# Mutational analysis of a nanobody against a VOC domain-containing protein

Target, a VOC domain-containing protein: MGITIHSSFLPHEDPDASLAFYRDVLGFEVRNDVGSGRMRWITVGPPEQPGTSVVLDPPAADPGVTDEEHRTITEMMAKGTYAMLLLATDDLDATFERLRLADADIVQEPAEQPYGVRDCAVRDPAGNLIRVQQRR

Starting nanobody, numbered sequentially along the chain: QVQLVESGGGMVQPGGSLRLSCAASGFTFSDYVMSWVRRAPGKGPEWVSTINHNGSIIDYADSVKGRFTISRDNAKNTLYLQMNSLKPEDTALYYCAKIDSRYGIPIEYWGQGTQVTVSS

All structures and outcomes here were predicted computationally, and none was tested by experiment.

## CDR3 and the target's strands

The first variant carried S101A/I105P in CDR3. In the starting binder, Ser101 packed against and hydrogen-bonded to target Trp41, while Ile105 lay against target His6. The pair was predicted to stabilize the complex, and this variant became the parent, the design to which the next mutations were applied and compared. Ala101 kept the packing without the hydrogen bond, Pro105 only grazed target His6, and binder Pro106 gained contact with target Val55. Consecutive prolines may have stiffened the loop in a useful shape, although this comparison could not separate the two mutations.

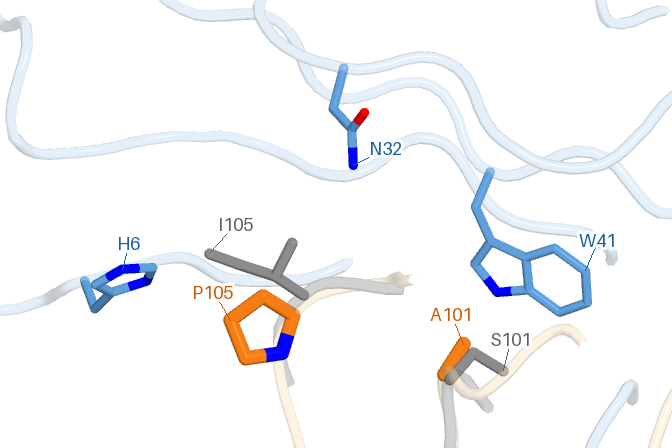
S101A/I105P near target His6, Asn32 and Trp41, with old side chains in gray, new ones in orange and target residues in blue. Dashes in these pictures mark polar contacts in a single prediction; the description keeps to bonds found in a majority of the models.

## CDR2 beside target Arg38 and Met39

I57Y replaced a CDR2 isoleucine that rested on Arg38 and Met39 in a target loop. Predicted binding was lower, and the parent was retained. Tyr57 touched only Met39 on the target. Binder Asn52 lost its contact with that methionine, and binder Asp59 lost both its contact with target Gly37 and its hydrogen bond to the target Arg38 backbone. The rigid ring may have unsettled its neighbors.

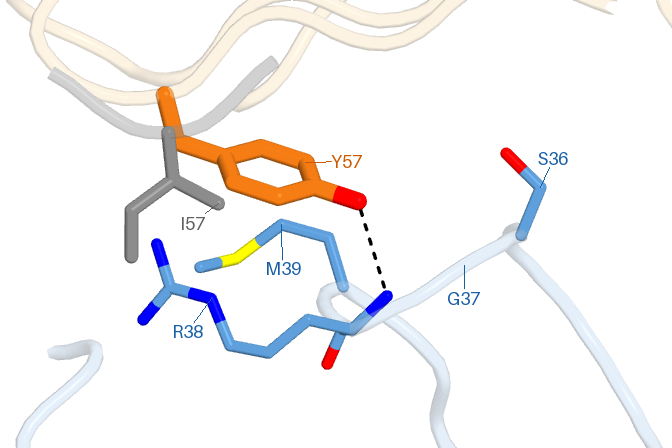
I57Y beside target Ser36, Gly37, Arg38 and Met39.

## CDR3 and CDR1 around target Trp41

G104R/P106S changed two CDR3 residues. Gly104 made only marginal contact with target Phe9, whereas Pro106 packed against target Val34, Trp41 and Val55 and formed a backbone hydrogen bond to target Asn32. If these mutations were made, the prediction indicated, binding would probably be compromised. Neither new residue held a steady contact, although binder Arg102 now reached target Asp62. Removing proline from its hydrophobic patch was a plausible cause, but Arg104 could also have contributed.

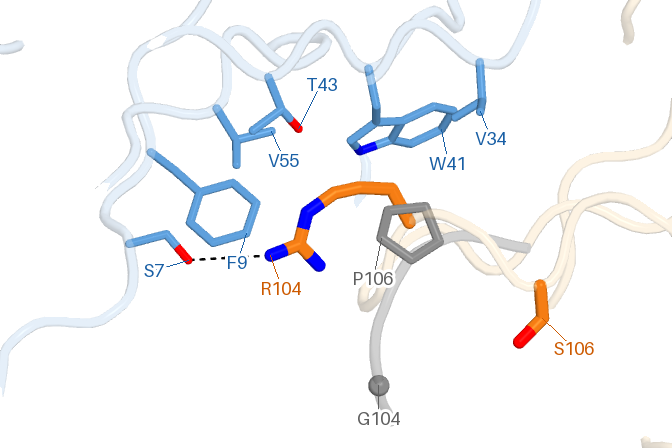
G104R/P106S with target Phe9, Val34, Trp41 and Val55, the old binder superposed on the new pose.

G104H/P106Q replaced the same glycine and proline with histidine and glutamine. This pair weakened modelled binding and was not kept. His104 found no consistent partner, and Gln106 traded the proline's contacts for a hydrogen bond to target Thr43. That bond apparently did not make up for the lost nonpolar packing, the lost glycine, or both.

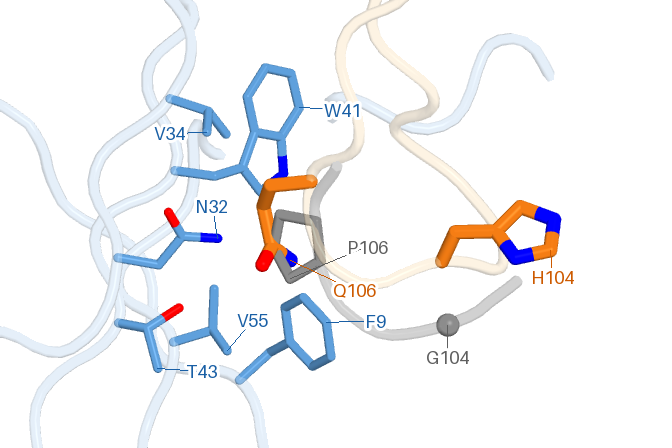
G104H/P106Q with target Phe9, Val34, Trp41, Thr43 and Val55.

V33I added a carbon to a CDR1 valine that lay against target Met39 and Trp41. The mutation was predicted to make the nanobody bind worse, so valine stayed. Ile33 touched the same target residues, while binder Asn52 lost contact with target Met39. Crowding was possible, but the contacts gave no clear explanation.

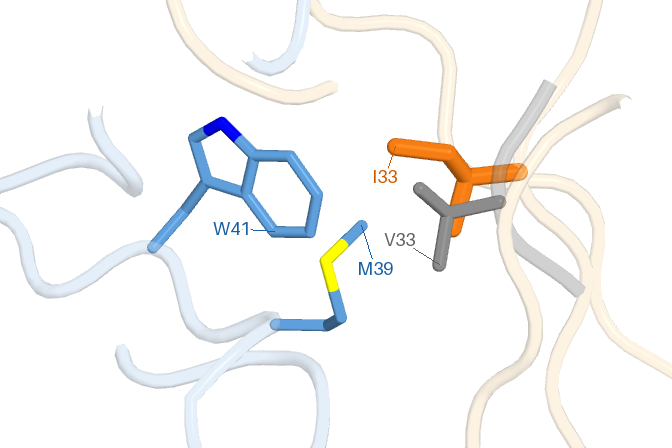
V33I against target Met39 and Trp41.

## Position 57 of CDR2

I57R put a long, positively charged side chain in place of the isoleucine on target Arg38 and Met39. The computed outcome was a more stable complex, and I57R joined S101A/I105P in the parent. Arg57 stayed against target Met39 and formed hydrogen bonds to target His70, in a helix, and to the backbone of target Ala60. Binder Asp59 gained contact with target Met39 but lost its salt bridge to target Arg38, and binder Asn52 lost contact with the methionine. Unlike tyrosine, arginine probably had the flexibility to lie along Met39 while reaching polar groups beyond it.

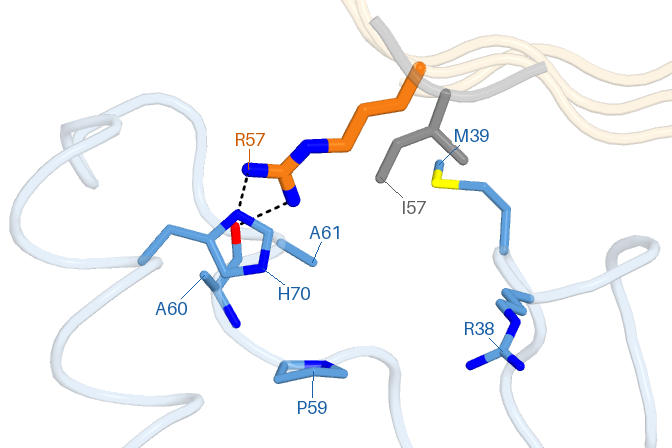
I57R with target Arg38, Met39, Ala60 and His70.

## CDR3 near target His6 and Phe9

P105I restored the original isoleucine in place of Pro105, which in this parent packed against target His6, Ser7 and Val55. For this reversion, predicted binding was lower. Ile105 lost those contacts and merely brushed target Phe9. Proline thus mattered in its own right, perhaps because its ring constrained the backbone and seated the loop against the target's strands.

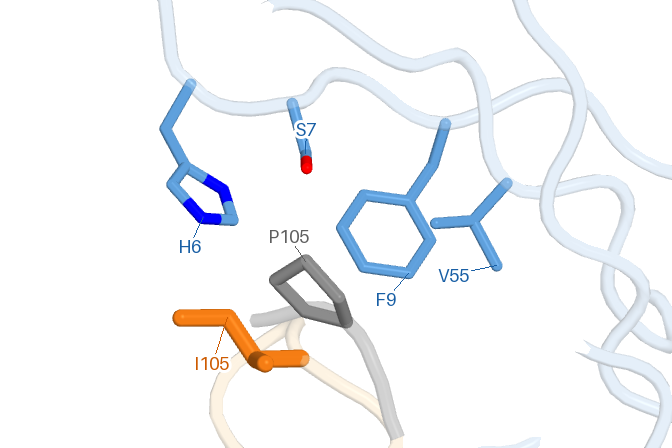
P105I near target His6, Ser7, Phe9 and Val55.

P105E exchanged the same proline for a flexible, acidic residue. With this mutation, binding was expected to be severely compromised, and proline remained. Glu105 touched and hydrogen-bonded to target His6 but no longer met target Ser7 or Val55. Framework Trp47 of the binder slid from target Val34 and Gly35 to Ser36 and Gly37. Binder Thr50 lost its backbone hydrogen bond to target Ser36, while binder His53 gained a bond to the target Pro63 backbone. A carboxylate probably suited this partly nonpolar site poorly, with effects across the interface.

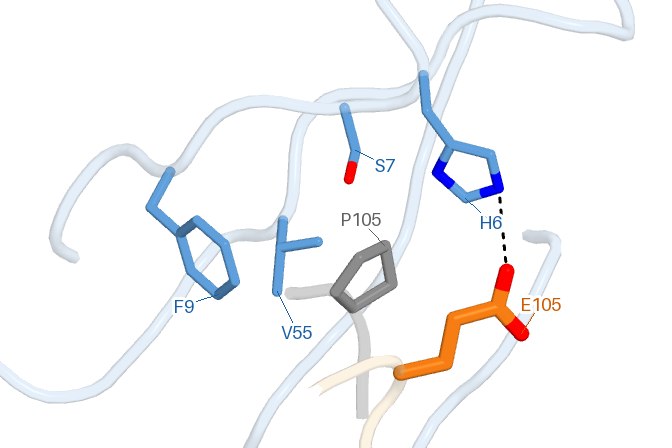
P105E near target His6, Ser7, Phe9 and Val55.

G104P placed another proline in CDR3, at the glycine that grazed target Phe9. It greatly weakened predicted binding. Pro104 met target His6 and the pose shifted: binder Trp47 slid as in P105E, binder Ile99 gained contact with target Gly35, and binder Thr50 again lost its backbone bond to target Ser36. The loop may have needed a backbone conformation that glycine adopts more easily than other residues.

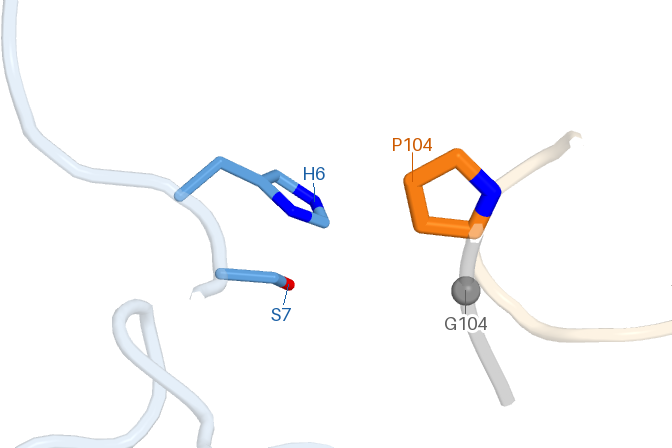
G104P with target His6 and Ser7, the old binder superposed on the new pose.

## CDR2 along the target's 35–39 loop

T50Q/D59Y enlarged two CDR2 residues. Thr50 had hydrogen-bonded to target Ser36 and touched target Met39. Asp59 had lain along target Gly37, Arg38 and Met39, bonding to the backbone of the latter two. The pair was predicted to make the nanobody bind far worse. No reliable pose emerged, so new contacts could not be assigned. Larger side chains may not have fitted against this loop, but neither mutation could be singled out.

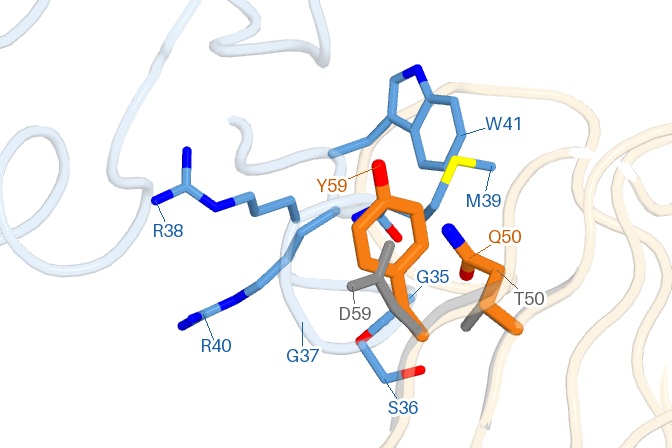
T50Q/D59Y with target Gly35 through Trp41, the variant superposed on the parent's pose.

## CDR3 positions 99, 101 and 104

I99T/G104I made Ile99, which lay on target Val34 and Trp41, smaller and more polar, and added a branched side chain at Gly104 near target Phe9. The modelled complex was strongly destabilized, and the binder could not be placed with confidence. Lost hydrophobic packing, strain at position 104, or both could have been responsible.

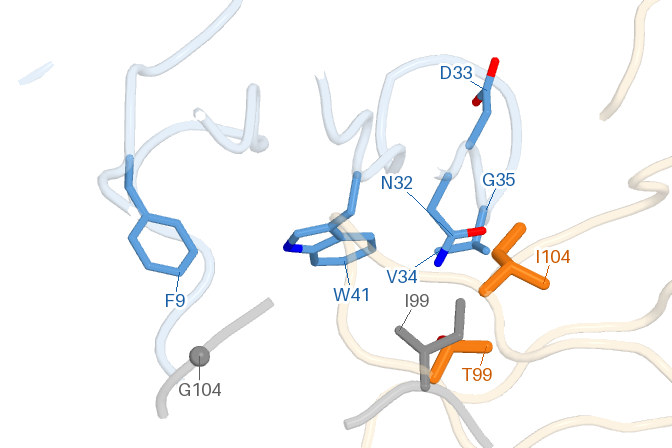
I99T/G104I with target Phe9, Val34 and Trp41, the variant superposed on the parent's pose.

A101F introduced an aromatic ring where the binder's alanine touched target Trp41. Computed binding was much lower, and alanine was retained. Phe101 kept that contact and reached target Ala61, and binder Asp31 gained contact with target Pro63. However, binder Trp47 again slid to target Ser36 and Gly37, and binder Thr50 lost its backbone bond to that serine. The ring probably made room for itself at the expense of the fit elsewhere.

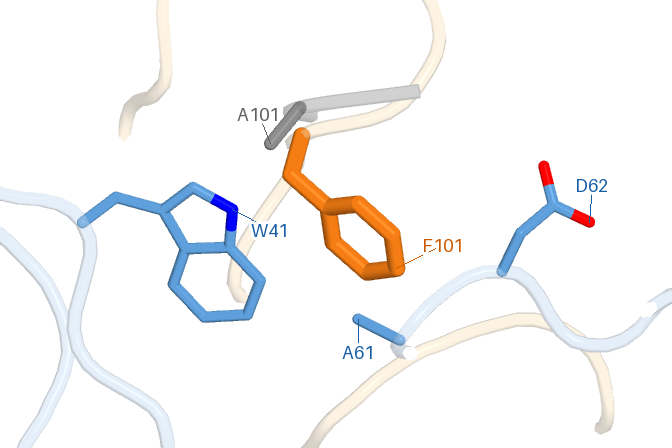
A101F with target Trp41, Ala61 and Asp62.

## CDR2 around target Ser36 and Met39

T50V swapped a hydroxyl for a methyl group on the threonine that hydrogen-bonded to target Ser36 and touched target Met39. If it were made, the prediction suggested, binding would probably improve, and T50V was added to the parent. Val50 packed against target Gly35, Ser36 and Met39 without the hydrogen bonds. Binder Asp59 stopped packing against target Arg38, as did binder Pro106 against target Val55. A close nonpolar fit seemed worth more here than polar bonds, which must repay the cost of displacing water.

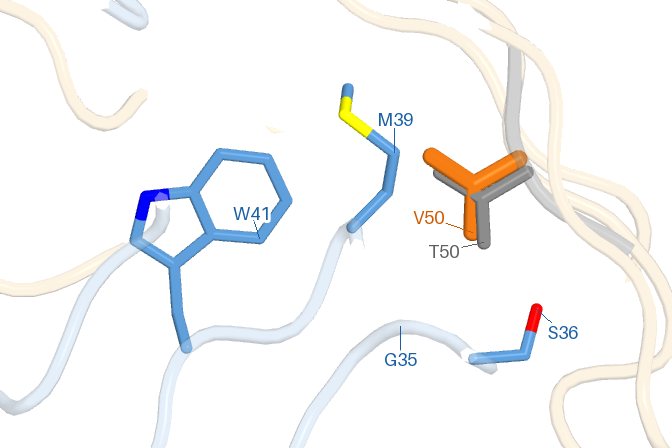
T50V with target Gly35, Ser36, Met39 and Trp41.

R57M/D59N removed two charges from CDR2. In this parent, Arg57 lay on target Met39 and hydrogen-bonded to the backbone of target Pro59 and Ala60. Asp59 touched target Gly37 and Met39 and bonded to the target Arg38 backbone. The pair sharply weakened predicted binding. Met57 kept only the methionine contact, and Asn59 rested on target Ser36 and Gly37. Losing the bonds to the target backbone was the likely cause, with each mutation's share unresolved.

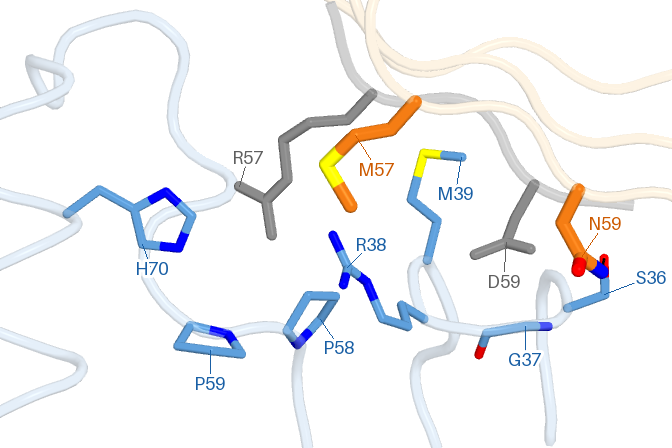
R57M/D59N with target Ser36, Gly37, Arg38, Met39 and Pro59.

## CDR3 beside target Phe9

G104L placed a hydrophobic side chain at the glycine that skimmed target Phe9. The nanobody was predicted to bind far worse as a result. Leu104 did pack against the phenylalanine, but the pose shifted. Binder Trp47 slid to target Ser36 and Gly37, and target Gly35 now met binder Ile99 instead of Val50. As with G104P, replacing glycine appeared to gain a local contact while disturbing the wider interface.

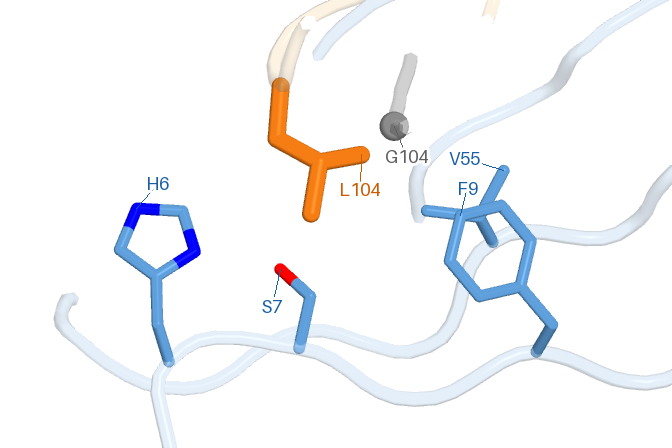
G104L with target His6, Ser7, Phe9 and Val55, the old binder superposed on the new pose.

## CDR2 and CDR1 against the target's loops

V50A shortened the CDR2 valine that lay against target Gly35, Ser36 and Met39. The predicted outcome was a much less stable complex, so valine was kept. Ala50 still touched target Met39 and made a backbone hydrogen bond to target Ser36, but the other packing was gone. Alanine was probably too small to fill the space occupied by threonine or valine.

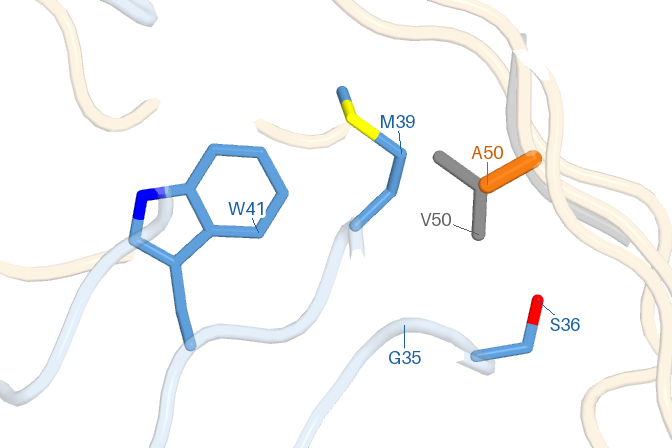
V50A with target Gly35, Ser36, Met39 and Trp41.

D31S removed the charge from a CDR1 residue in glancing contact with target Pro63. Predicted binding held about steady, and the mutation was not adopted. Ser31 touched the proline just as lightly, suggesting that this peripheral position contributed little.

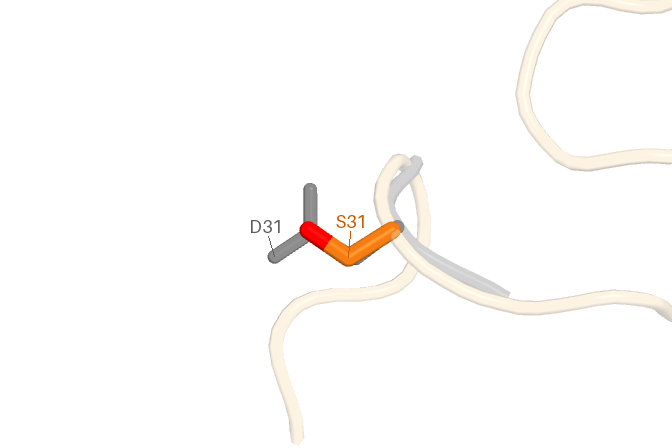
D31S, with no target residue close enough to be drawn.

## What the predictions favored

The best design carried T50V/I57R/S101A/I105P. It was predicted to bind far better than the starting nanobody, with a confidently modelled interface.

Final sequence: QVQLVESGGGMVQPGGSLRLSCAASGFTFSDYVMSWVRRAPGKGPEWVSVINHNGSRIDYADSVKGRFTISRDNAKNTLYLQMNSLKPEDTALYYCAKIDARYGPPIEYWGQGTQVTVSS

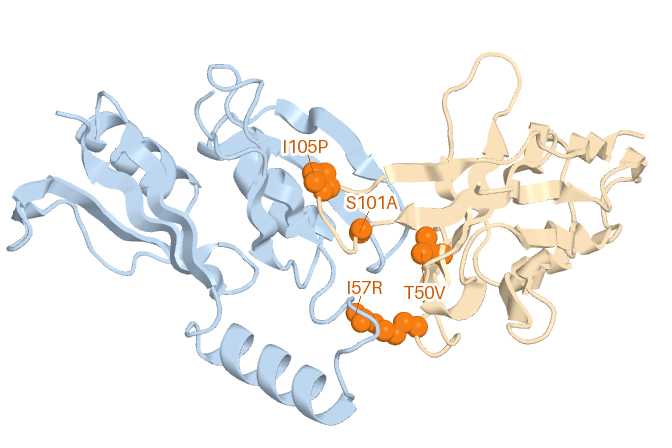
The final complex, with the target in pale blue, the binder in pale orange and side chains that differ from the start as orange spheres.

The predictions favored compact, nonpolar side chains around target Trp41, supplied by binder Val33, Ile99, Ala101 and Pro106. Nearby, binder Pro105 covered target His6, Ser7 and Val55, with glycine preferred just before it. Binder Trp47 sat on target Val34 and Gly35, and binder position 50 did best with valine against target Gly35, Ser36 and Met39. Polar residues suited sites with hydrogen-bonding partners: binder Arg57 reached the backbone of target Pro59 and Ala60, binder Asp59 the backbone of target Arg38, and binder Glu108 target Asn32.

In the binder, the predictions disfavored extra bulk at positions 33 and 101, alanine at 50, tyrosine at 57, and the tested replacements of Gly104 and Pro105. Changes to Asp59, Ile99 and Pro106 also fared poorly, though each was tried only alongside another mutation. Overall, preserving the shape of CDR3 and the seating of binder Trp47 appeared to matter more than adding a local contact.